Client: What stands out at this site is a histidine on a target helix, facing two acidic residues on one helix of the binder. The target is an SRPBCC family protein from Pseudomonas, and the binder is a 79-residue minibinder. These are the sequences at the outset.

Target: MSAITHTVLLDAAPVSVWHLLRQFGLADTWHPQITSCVIEDGDASDDGGSIRTLRLASGDLIHERLLSIDNDQMTMTYGLTGTEIPLDDYAASLSVKPAANGEQTTLQWGASFHAADEDVARHYEALIGEFILDGLSGMAESLGAAMKARDERQ

Starting binder: SPPEFDLERFEEGLEEFKRDYEEAVRAGGPPSPEAMVDLRVLLARHRRRAAGSEEARREFEEVASRILRELGLEELLRR

A model of the two together, with the target as the first chain:
């Protein structure tokens, strides 16, 4: 199993960061690799959360389903749907918390998944890791916020 | 396909923000943090739509500069 997590300190209020992130369809406004983000109308399969279709600068299409959102804790989780990406049990999470000074934000973005073999795992670890790091930088830029890496050992 | 830059819609969005901003100021408080994020989103979307044409980019910058300067927010365009 692969797991990637990055934590940053953002010089922005937690409510501002969460207001942007909780809007599942706005990813293309802050993520530099995403050229289009569209929320799918209606879901004929079940009552699951919203599905967003991301078009990447590479031309790839990614379909993601919102799995959970908690506005009080400022957390969300989402997964992949469809069959284009050869990963199993993909789950991503975003967590917004006030930093110790109460005026800045500790933002954590992570993903976990299983791949068929080590070469596939290593490939997607690199791609997803870069996607997360670029996204964190893009989000800070879109909010006009300074950013510092805060990846901590457990 | 992505939408083309629509100057009229962009200007309408900024004028709507301006009215809400001025109402917040008259009520004695700053605009909400959420409203400021919404402004940044509006700017980001229309800047992307305008990026494919020098004329559209110029129109975007002219309208955004004019309206944001009226509100004292032109700093947002330096980013």
């Amino acid at each position: 199993m692969s797991a990637i997590t990055h934590t940053v300190l953002l010089d922005a209020a937690p409510v501002s960061v969460w207001h942007l992130l909780r809007q599942f369809g706005l990813a293309d406004t802050w993520h530099p690799q995403i050229t289009s983000c569209v929320i799918e109308d209606g879901d004929a399969s079940d009552d699951g959360g919203s599905i967003r279709t991301l078009r990447l600068a590479s031309g790839d299409l990614i379909h993601e389903r919102l799995l959970s959102i908690d506005n009080d804790q400022m957390t969300m989780t989402y997964g992949l749907t469809g069959t284009e990406i050869p990963l199993d049990d993909y789950a991503a999470s975003l967590s917004v918390k006030p930093a110790a000074n109460g005026e800045q934000t500790t933002l954590q973005w992570g993903a976990s998944f299983h791949a068929a073999d080590e070469d596939v795992a290593r490939h997607y670890e690199a791609l997803i890791g870069e996607f997360i790091l670029d996204g964190l930088s893009g989000m800070a830029e879109s909010l006009g916020a300074a950013m510092k890496a805060r990846d901590e050992r457990q | 396909s992505p939408p083309e830059f629509d100057l009229e819609r962009f200007e309408e969005g900024l004028e709507e923000f301006k009215r809400d901003y001025e109402e917040a100021v008259r009520a004695g408080g700053p605009p909400s943090p959420e409203a400021m994020v919404d402004l940044r989103v509006l700017l980001a979307r229309h800047r992307r739509r305008a990026a494919g044409s020098e004329e559209a980019r110029r129109e975007f910058e002219e309208v955004a500069s004019r309206i944001l300067r009226e509100l004292g927010l032109e700093e947002l365009l330096r980013r």

Client: How does that histidine sit in the interface, and what surrounds it?

Consultant: It is H19 of the target, and in the model the binder's E34 and D38 both pack against it, with D38 also hydrogen-bonding to it. Nearly all the contact comes from the binder's helix 2. P33 meets V15 of the target, and V37 reaches S16, H19, L20 and L143. Further along, R40 lies against L143, V41 against L26 and T29, and R45 against T29. R48 hydrogen-bonds to the target backbone at D28, I34 and T35. All of this is modelled, and each outcome below is likewise a computed shift in binding, not something observed in an experiment. Each round is compared with the reference, the best design so far.

Client: Take a round with two edits on helix 2, E34→N and D38→T. How does it fare?

Consultant: It is strongly disfavored by the calculation, and the reference stays. In the reference, both acids rest against the target's H19, and D38 hydrogen-bonds to it. With N34 and T38, the model no longer places the binder with confidence, so no new contacts can be read. Both edits remove a negative charge beside a histidine, which probably hurts, but the round can't divide the blame.

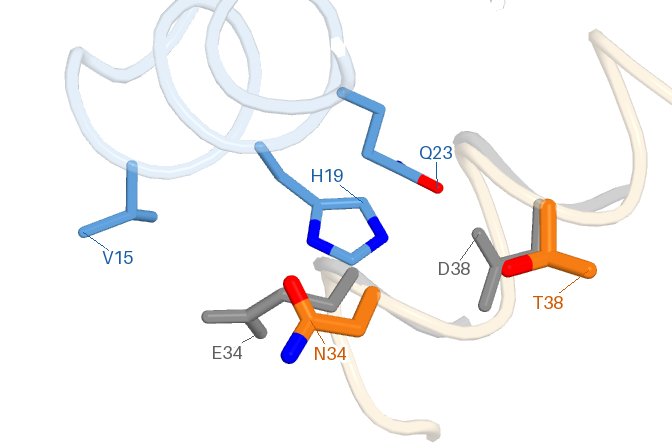
E34→N and D38→T, with the old side chains in gray, the new ones in orange and target residues V15, H19 and Q23 in blue, the variant laid onto the earlier design's pose. Only one of the repeated predictions is pictured each time, with dashes for its possible hydrogen bonds; only those that persist from model to model count as bonds in the text.

Client: Now R40→K on helix 2, together with R79→A in the loop at the far end of the chain.

Consultant: Predicted affinity is much lower, so neither edit is kept. R40 packs against L143 of the target, while R79 has no steady contact with it. The variant has no trustworthy placement. Suspicion leans toward position 40, where K keeps the charge but lacks R's broad, flat end group. That is an inference, since the edits come together.

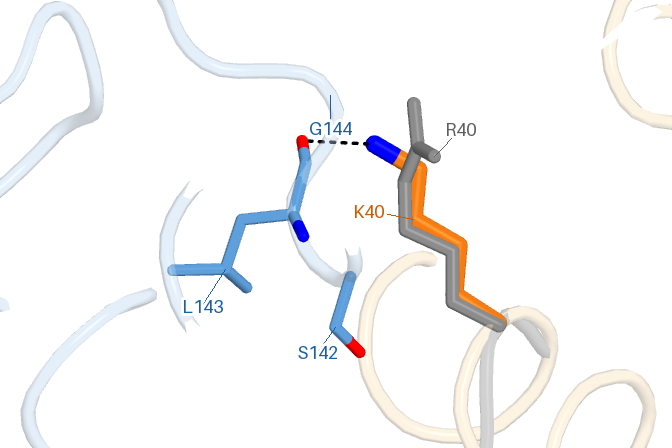
R40→K beside target residues S142, L143 and G144.

Client: What about A44→P with R48→K, both on helix 2?

Consultant: This pair is far inferior by the score, and the reference is unchanged. A44 only grazes the target's T29, whereas R48 hydrogen-bonds to the backbone of D28, I34 and T35. The binder's position becomes uncertain in the variant. Proline tends to disrupt helices, so P44 is a natural suspect, but K48 can't be cleared by this round alone.

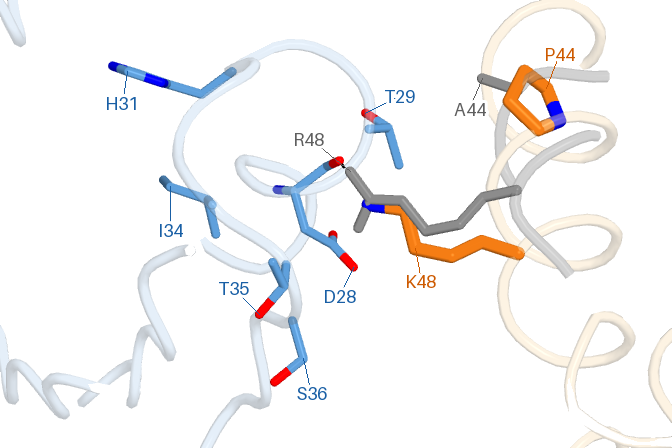
R48→K and A44→P, with target residues D28, T29, H31, I34, T35 and S36.

Client: Another pair on the same helix: R40→Q and R48→H.

Consultant: It is predicted to weaken binding, and the reference holds. This time the pose is readable. Q40 gives up the packing on L143 for a slight touch on S142. H48 loses all the hydrogen bonds R48 makes to the target backbone and keeps only a faint contact with T35. V37 also lets go of L143. H is shorter than R and mostly uncharged, which may explain its poorer reach, though Q40 could share the cost.

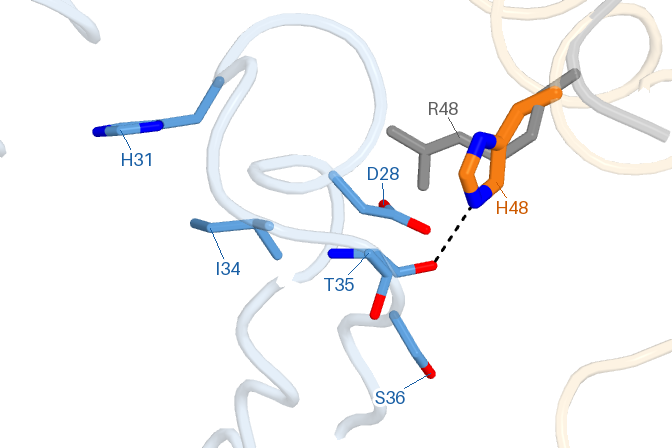
R48→H near target residues D28, H31, I34, T35 and S36.

Client: D38→S and R45→K, again both on helix 2?

Consultant: The calculation disfavors them heavily, and they are dropped. D38 is the hydrogen-bonding partner of the target's H19, and R45 packs on T29. No dependable pose remains to show what S38 and K45 do. S is polar but uncharged, so the loss of the acid beside H19 is a plausible cause, with the change at 45 as a possible second one.

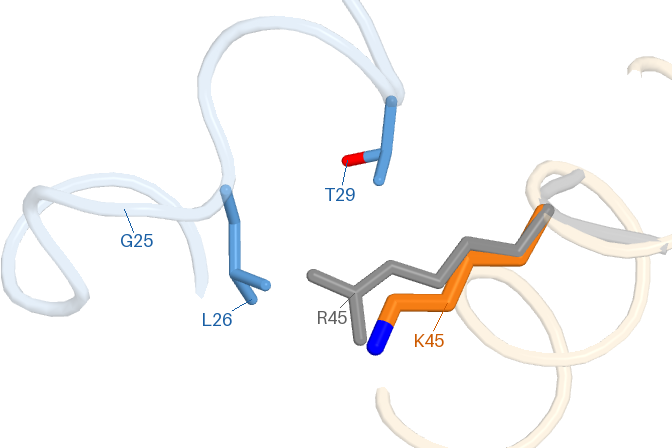
R45→K, with target residues G25, L26 and T29, the variant laid onto the earlier design's pose.

Client: And R45→A on helix 2 with R79→Y in the end loop?

Consultant: The pair is inferior by the score, and the reference remains. A45 still packs on the target's T29, and Y79, like R79, finds no steady contact. The whole pose shifts, however. P3 gains T35, V41 gains L20 and A44 gains S142, while P33 loses V15, V37 loses L20 and R48 loses its hydrogen bond to the backbone of I34. A lacks the length and charge of R, which may matter here, but the contacts don't settle which edit moves the binder.

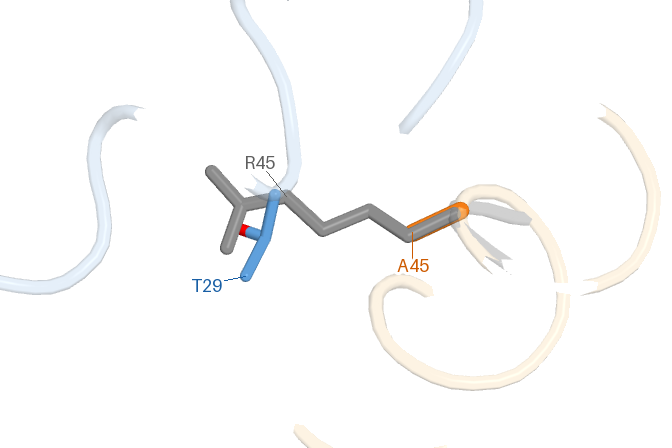
R45→A near target residue T29, the old binder laid onto the new pose.

Client: Suppose D38→H and V41→F are made together on helix 2.

Consultant: Binding is predicted to weaken greatly, so the reference keeps D38 and V41. D38 pairs with the target's H19, and V41 packs on L26 and T29. The variant can't be positioned reliably. H38 would put one histidine near another in place of an acid, and F41 is much bulkier than V. Either could be at fault.

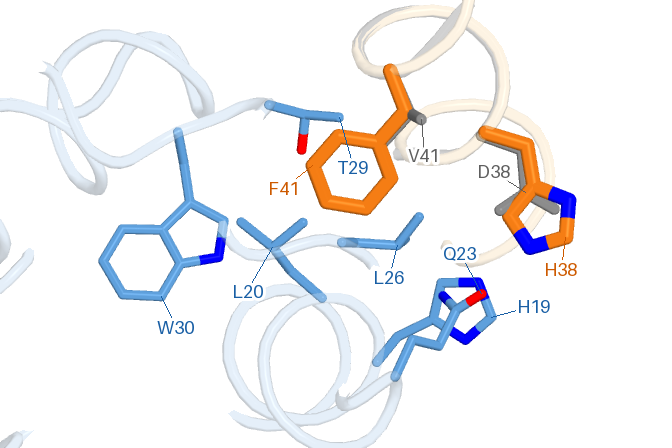
V41→F and D38→H, with target residues H19, L20, Q23, L26, T29 and W30, the variant laid onto the earlier design's pose.

Client: D38→F on its own, then?

Consultant: It is far worse by the computed ranking, and here nothing else changes, so the loss belongs to this edit. D38 both packs on and hydrogen-bonds to H19 of the target. With F38, confidence in the pose disappears. F is large and aromatic but can't supply the acid's charge or hydrogen bond, which is the likely reason.

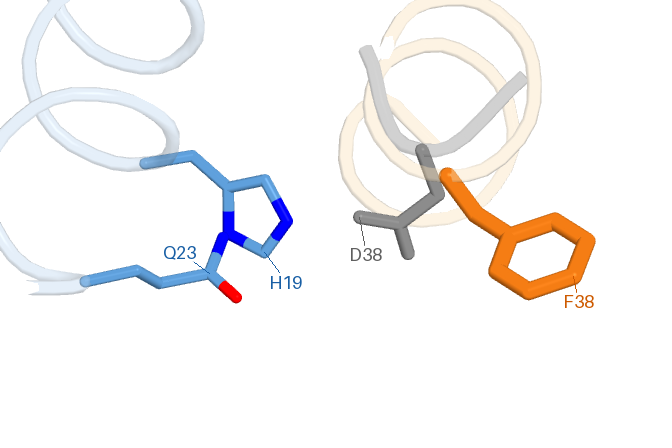
D38→F, with target residues H19 and Q23, the variant laid onto the earlier design's pose.

Client: What does E70→A do, over on helix 3?

Consultant: Next to nothing: predicted affinity is about the same, and the reference isn't replaced. Neither E70 nor A70 has a steady contact with the target. Without a contact to lose, a near-neutral result is what one would expect.

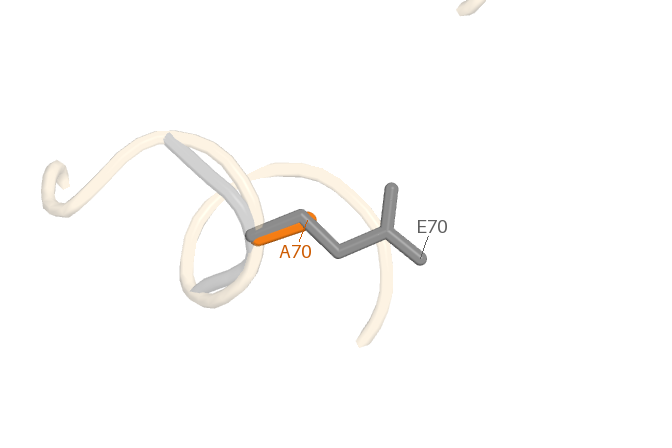
E70→A, with no target residue close enough to be drawn.

Client: P33→A, a single edit on helix 2?

Consultant: It is disfavored by the calculation, and P33 stays. P33 packs on V15 of the target; A33 makes only light contact with V15 and S16. A has a smaller nonpolar surface than P, so weaker packing is a reasonable explanation.

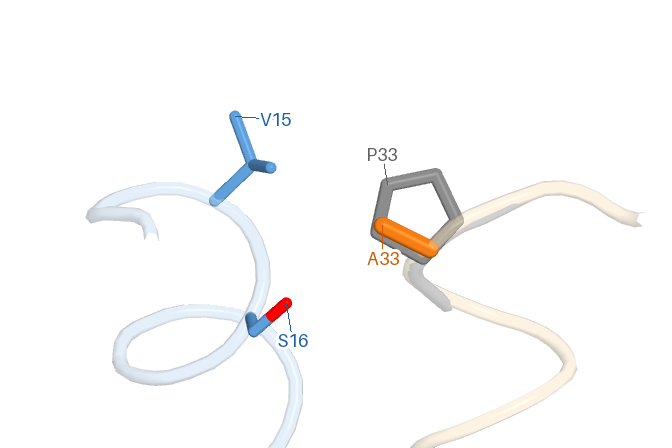
P33→A beside target residues V15 and S16.

Client: E34→D with R45→K, both on helix 2?

Consultant: Predicted affinity falls sharply, and both edits are discarded. E34 packs on the target's H19 and R45 on T29, but the variant's placement is too uncertain to reveal any replacement contacts. D keeps the charge of E on a shorter side chain, and K keeps the charge of R on a different end group. Charge alone may therefore not be enough, though the round doesn't say at which position.

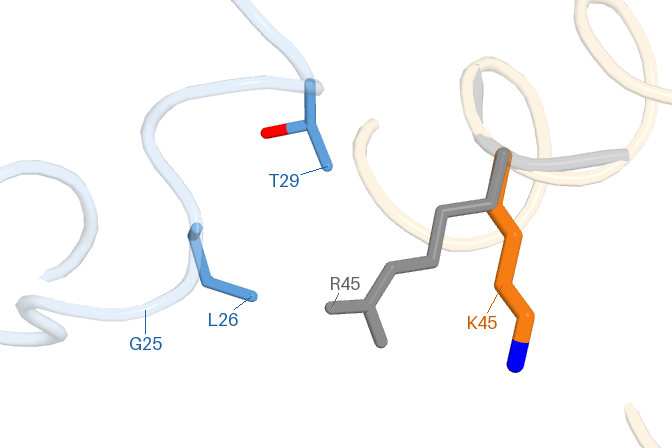
R45→K, with target residues G25, L26 and T29, the variant laid onto the earlier design's pose.

Client: Consider P3→S in the binder's first loop with R48→K on helix 2.

Consultant: This pair is favored by the calculation and becomes the new reference, carrying S3 and K48. Position 3 has no steady target contact before or after. K48 keeps hydrogen bonds to the backbone of D28 and T35, loses the one to I34, and adds a salt bridge with D28. R45 also gains a hydrogen bond to the backbone of G25. The positive charge of K beside D28 probably helps, but a share for S3 can't be excluded. The result also makes P44 look the likelier culprit in the earlier round that paired it with K48.

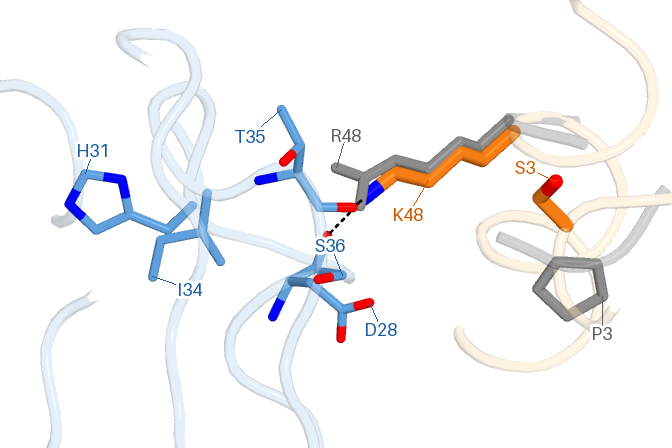
R48→K and P3→S, with target residues D28, H31, I34, T35 and S36.

Client: From that reference, R40→D and A44→G on helix 2?

Consultant: Together they are strongly inferior by the score, so R40 and A44 are retained. R40 packs on the target's L143, and A44 lies lightly against T29. The model loses a firm placement for the binder. D40 reverses the charge, and glycine makes a helix more flexible; both are plausible causes, and neither is isolated.

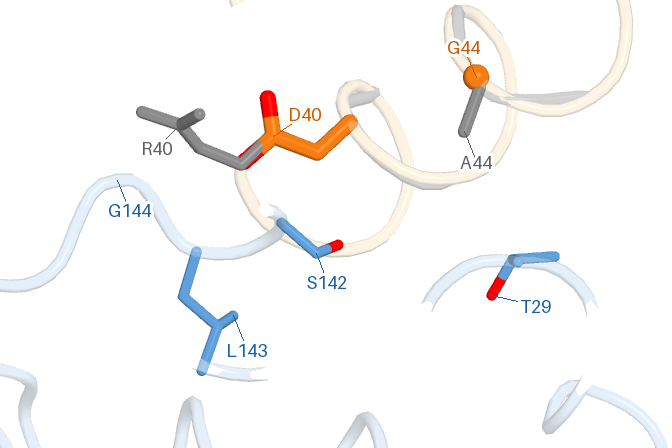
R40→D and A44→G, with target residues T29, S142, L143 and G144.

Client: V41→A alone, on helix 2?

Consultant: It is predicted to strengthen binding, and A41 joins S3 and K48 in the new reference. V41 packs on L26 of the target in the previous reference, while A41 packs on T29. Around it, P2 gains V38, and D38 gains packing on H19 and a hydrogen bond to Q23. P33 gives up V15. The smaller side chain may simply suit this spot better, letting neighbors make more of their contacts.

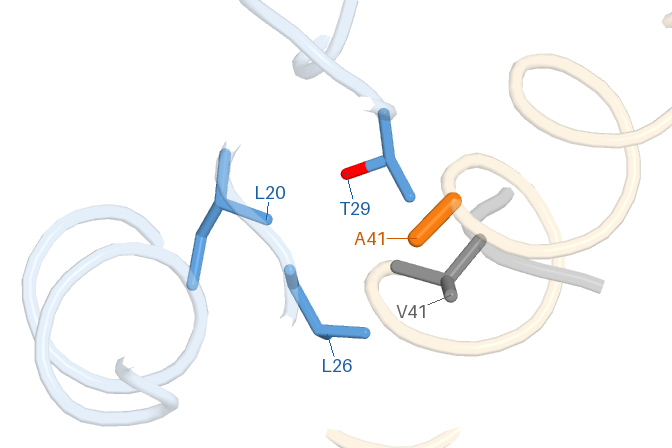
V41→A, with target residues L20, L26 and T29.

Client: What if V37→A is combined with K48→R, which restores the starting residue at 48?

Consultant: The pair is far inferior by the score, and the reference stands. V37 touches S16, H19, L20 and L143 of the target, and K48 now hydrogen-bonds to the backbone of D28, H31 and I34. The variant gives no reliable pose. A37 sacrifices nonpolar surface at a well-packed position, so it draws more suspicion than R48, which the starting design already carries. That remains an inference.

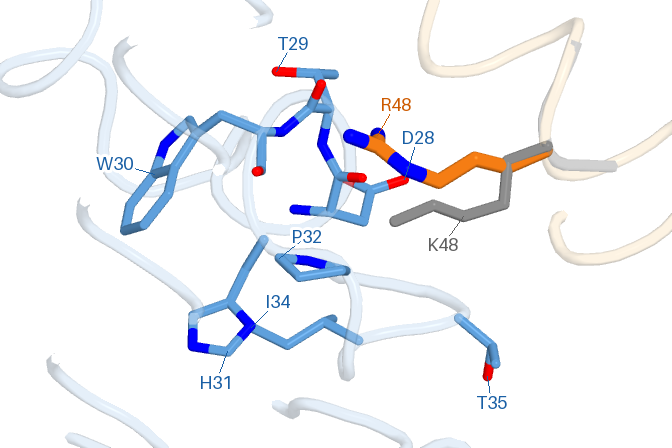
K48→R, with target residues D28, T29, W30, H31, P32, I34 and T35, the variant laid onto the earlier design's pose.

Client: A41→E by itself?

Consultant: The calculation disfavors it strongly, and as a single edit it bears the whole loss. A41 packs on the target's T29; E41 leaves the binder without a confident position. E is larger and charged, and probably fits poorly where a small nonpolar residue does well.

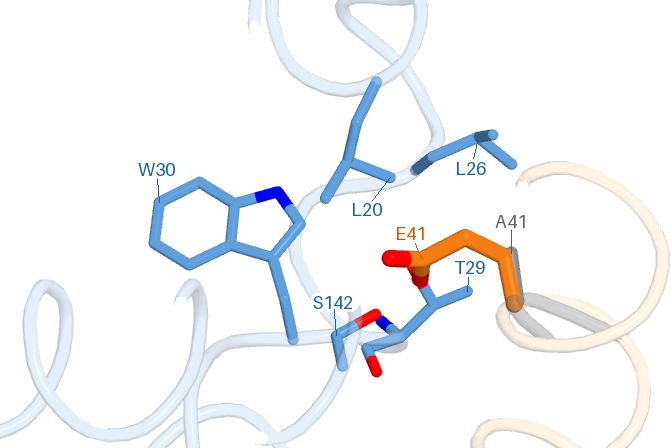
A41→E, with target residues L20, L26, T29, W30 and S142, the variant laid onto the earlier design's pose.

Client: And E34→D with K48→E, both on helix 2?

Consultant: Binding is predicted to be much weaker, and the reference is kept. E34 packs on H19 of the target, and K48 hydrogen-bonds to the backbone of D28, H31 and I34. No credible pose survives the pair. E48 would set a negative charge near the target's D28, so repulsion is a likely contributor, with D34 still a possible one.

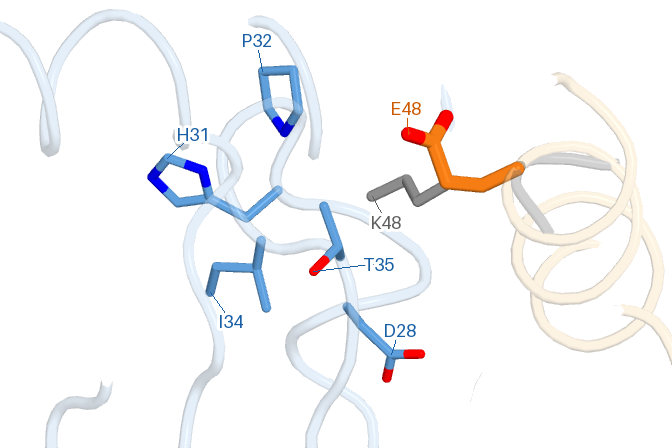
K48→E, with target residues D28, H31, P32, I34 and T35, the variant laid onto the earlier design's pose.

Client: Which design is best overall, then?

Consultant: The reference with P3→S, R48→K and V41→A. Its predicted affinity is far higher than the starting design's, and its modelled interface is confident.

Final binder: SPSEFDLERFEEGLEEFKRDYEEAVRAGGPPSPEAMVDLRALLARHRKRAAGSEEARREFEEVASRILRELGLEELLRR

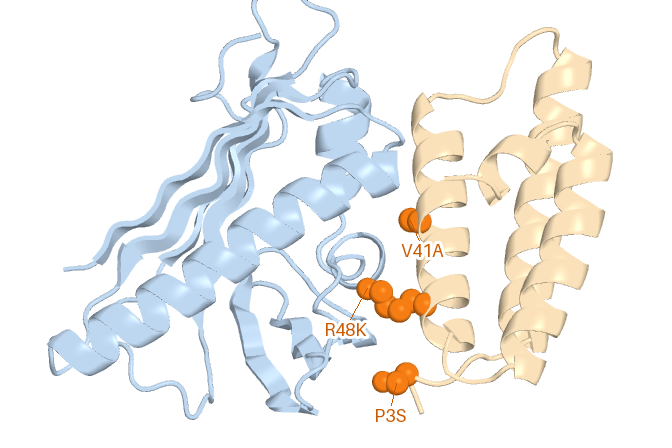
The whole final complex, with the target in pale blue, the binder in pale orange and the side chains that differ from the start as orange spheres.

Client: What does this target want from a binder?

Consultant: The predictions favor a helix with an acid facing H19. D38 is the clearest case: F fails there alone, and T, S and H fail in company. E34 also belongs beside H19, although N and D are tested only within pairs.

In the middle of the helix, the predictions favor nonpolar side chains of the right size. V37 spans S16, H19, L20 and L143, and its one trim to A comes in a losing pair. Position 41 wants something small: A is superior to V, E fails alone, and F fails alongside another edit. A44 is best left as it is, since P and G both appear in losing pairs.

Toward D28, the helix needs positive charge. K48 reaches the backbone of D28, H31 and I34, and R serves in the starting design, while H and E belong to losing pairs. R45 hydrogen-bonds to the backbone of G25, forms a salt bridge with D28 and packs on T29; K and A do poorly there, though never tested alone. R40 is also worth keeping, because K, Q and D all sit in losing pairs, even though its packing on L143 is not among the final design's contacts.

At the edges, P2 packs on V38. P33→A is inferior in the starting design, yet the final design does without P33's contact with V15, so that contact isn't essential. The effect of S3 is unresolved, and E70 hardly matters. What to avoid, then, is losing the acid at 38, placing bulk or charge at 41, and, with less certainty, putting a negative charge at 48.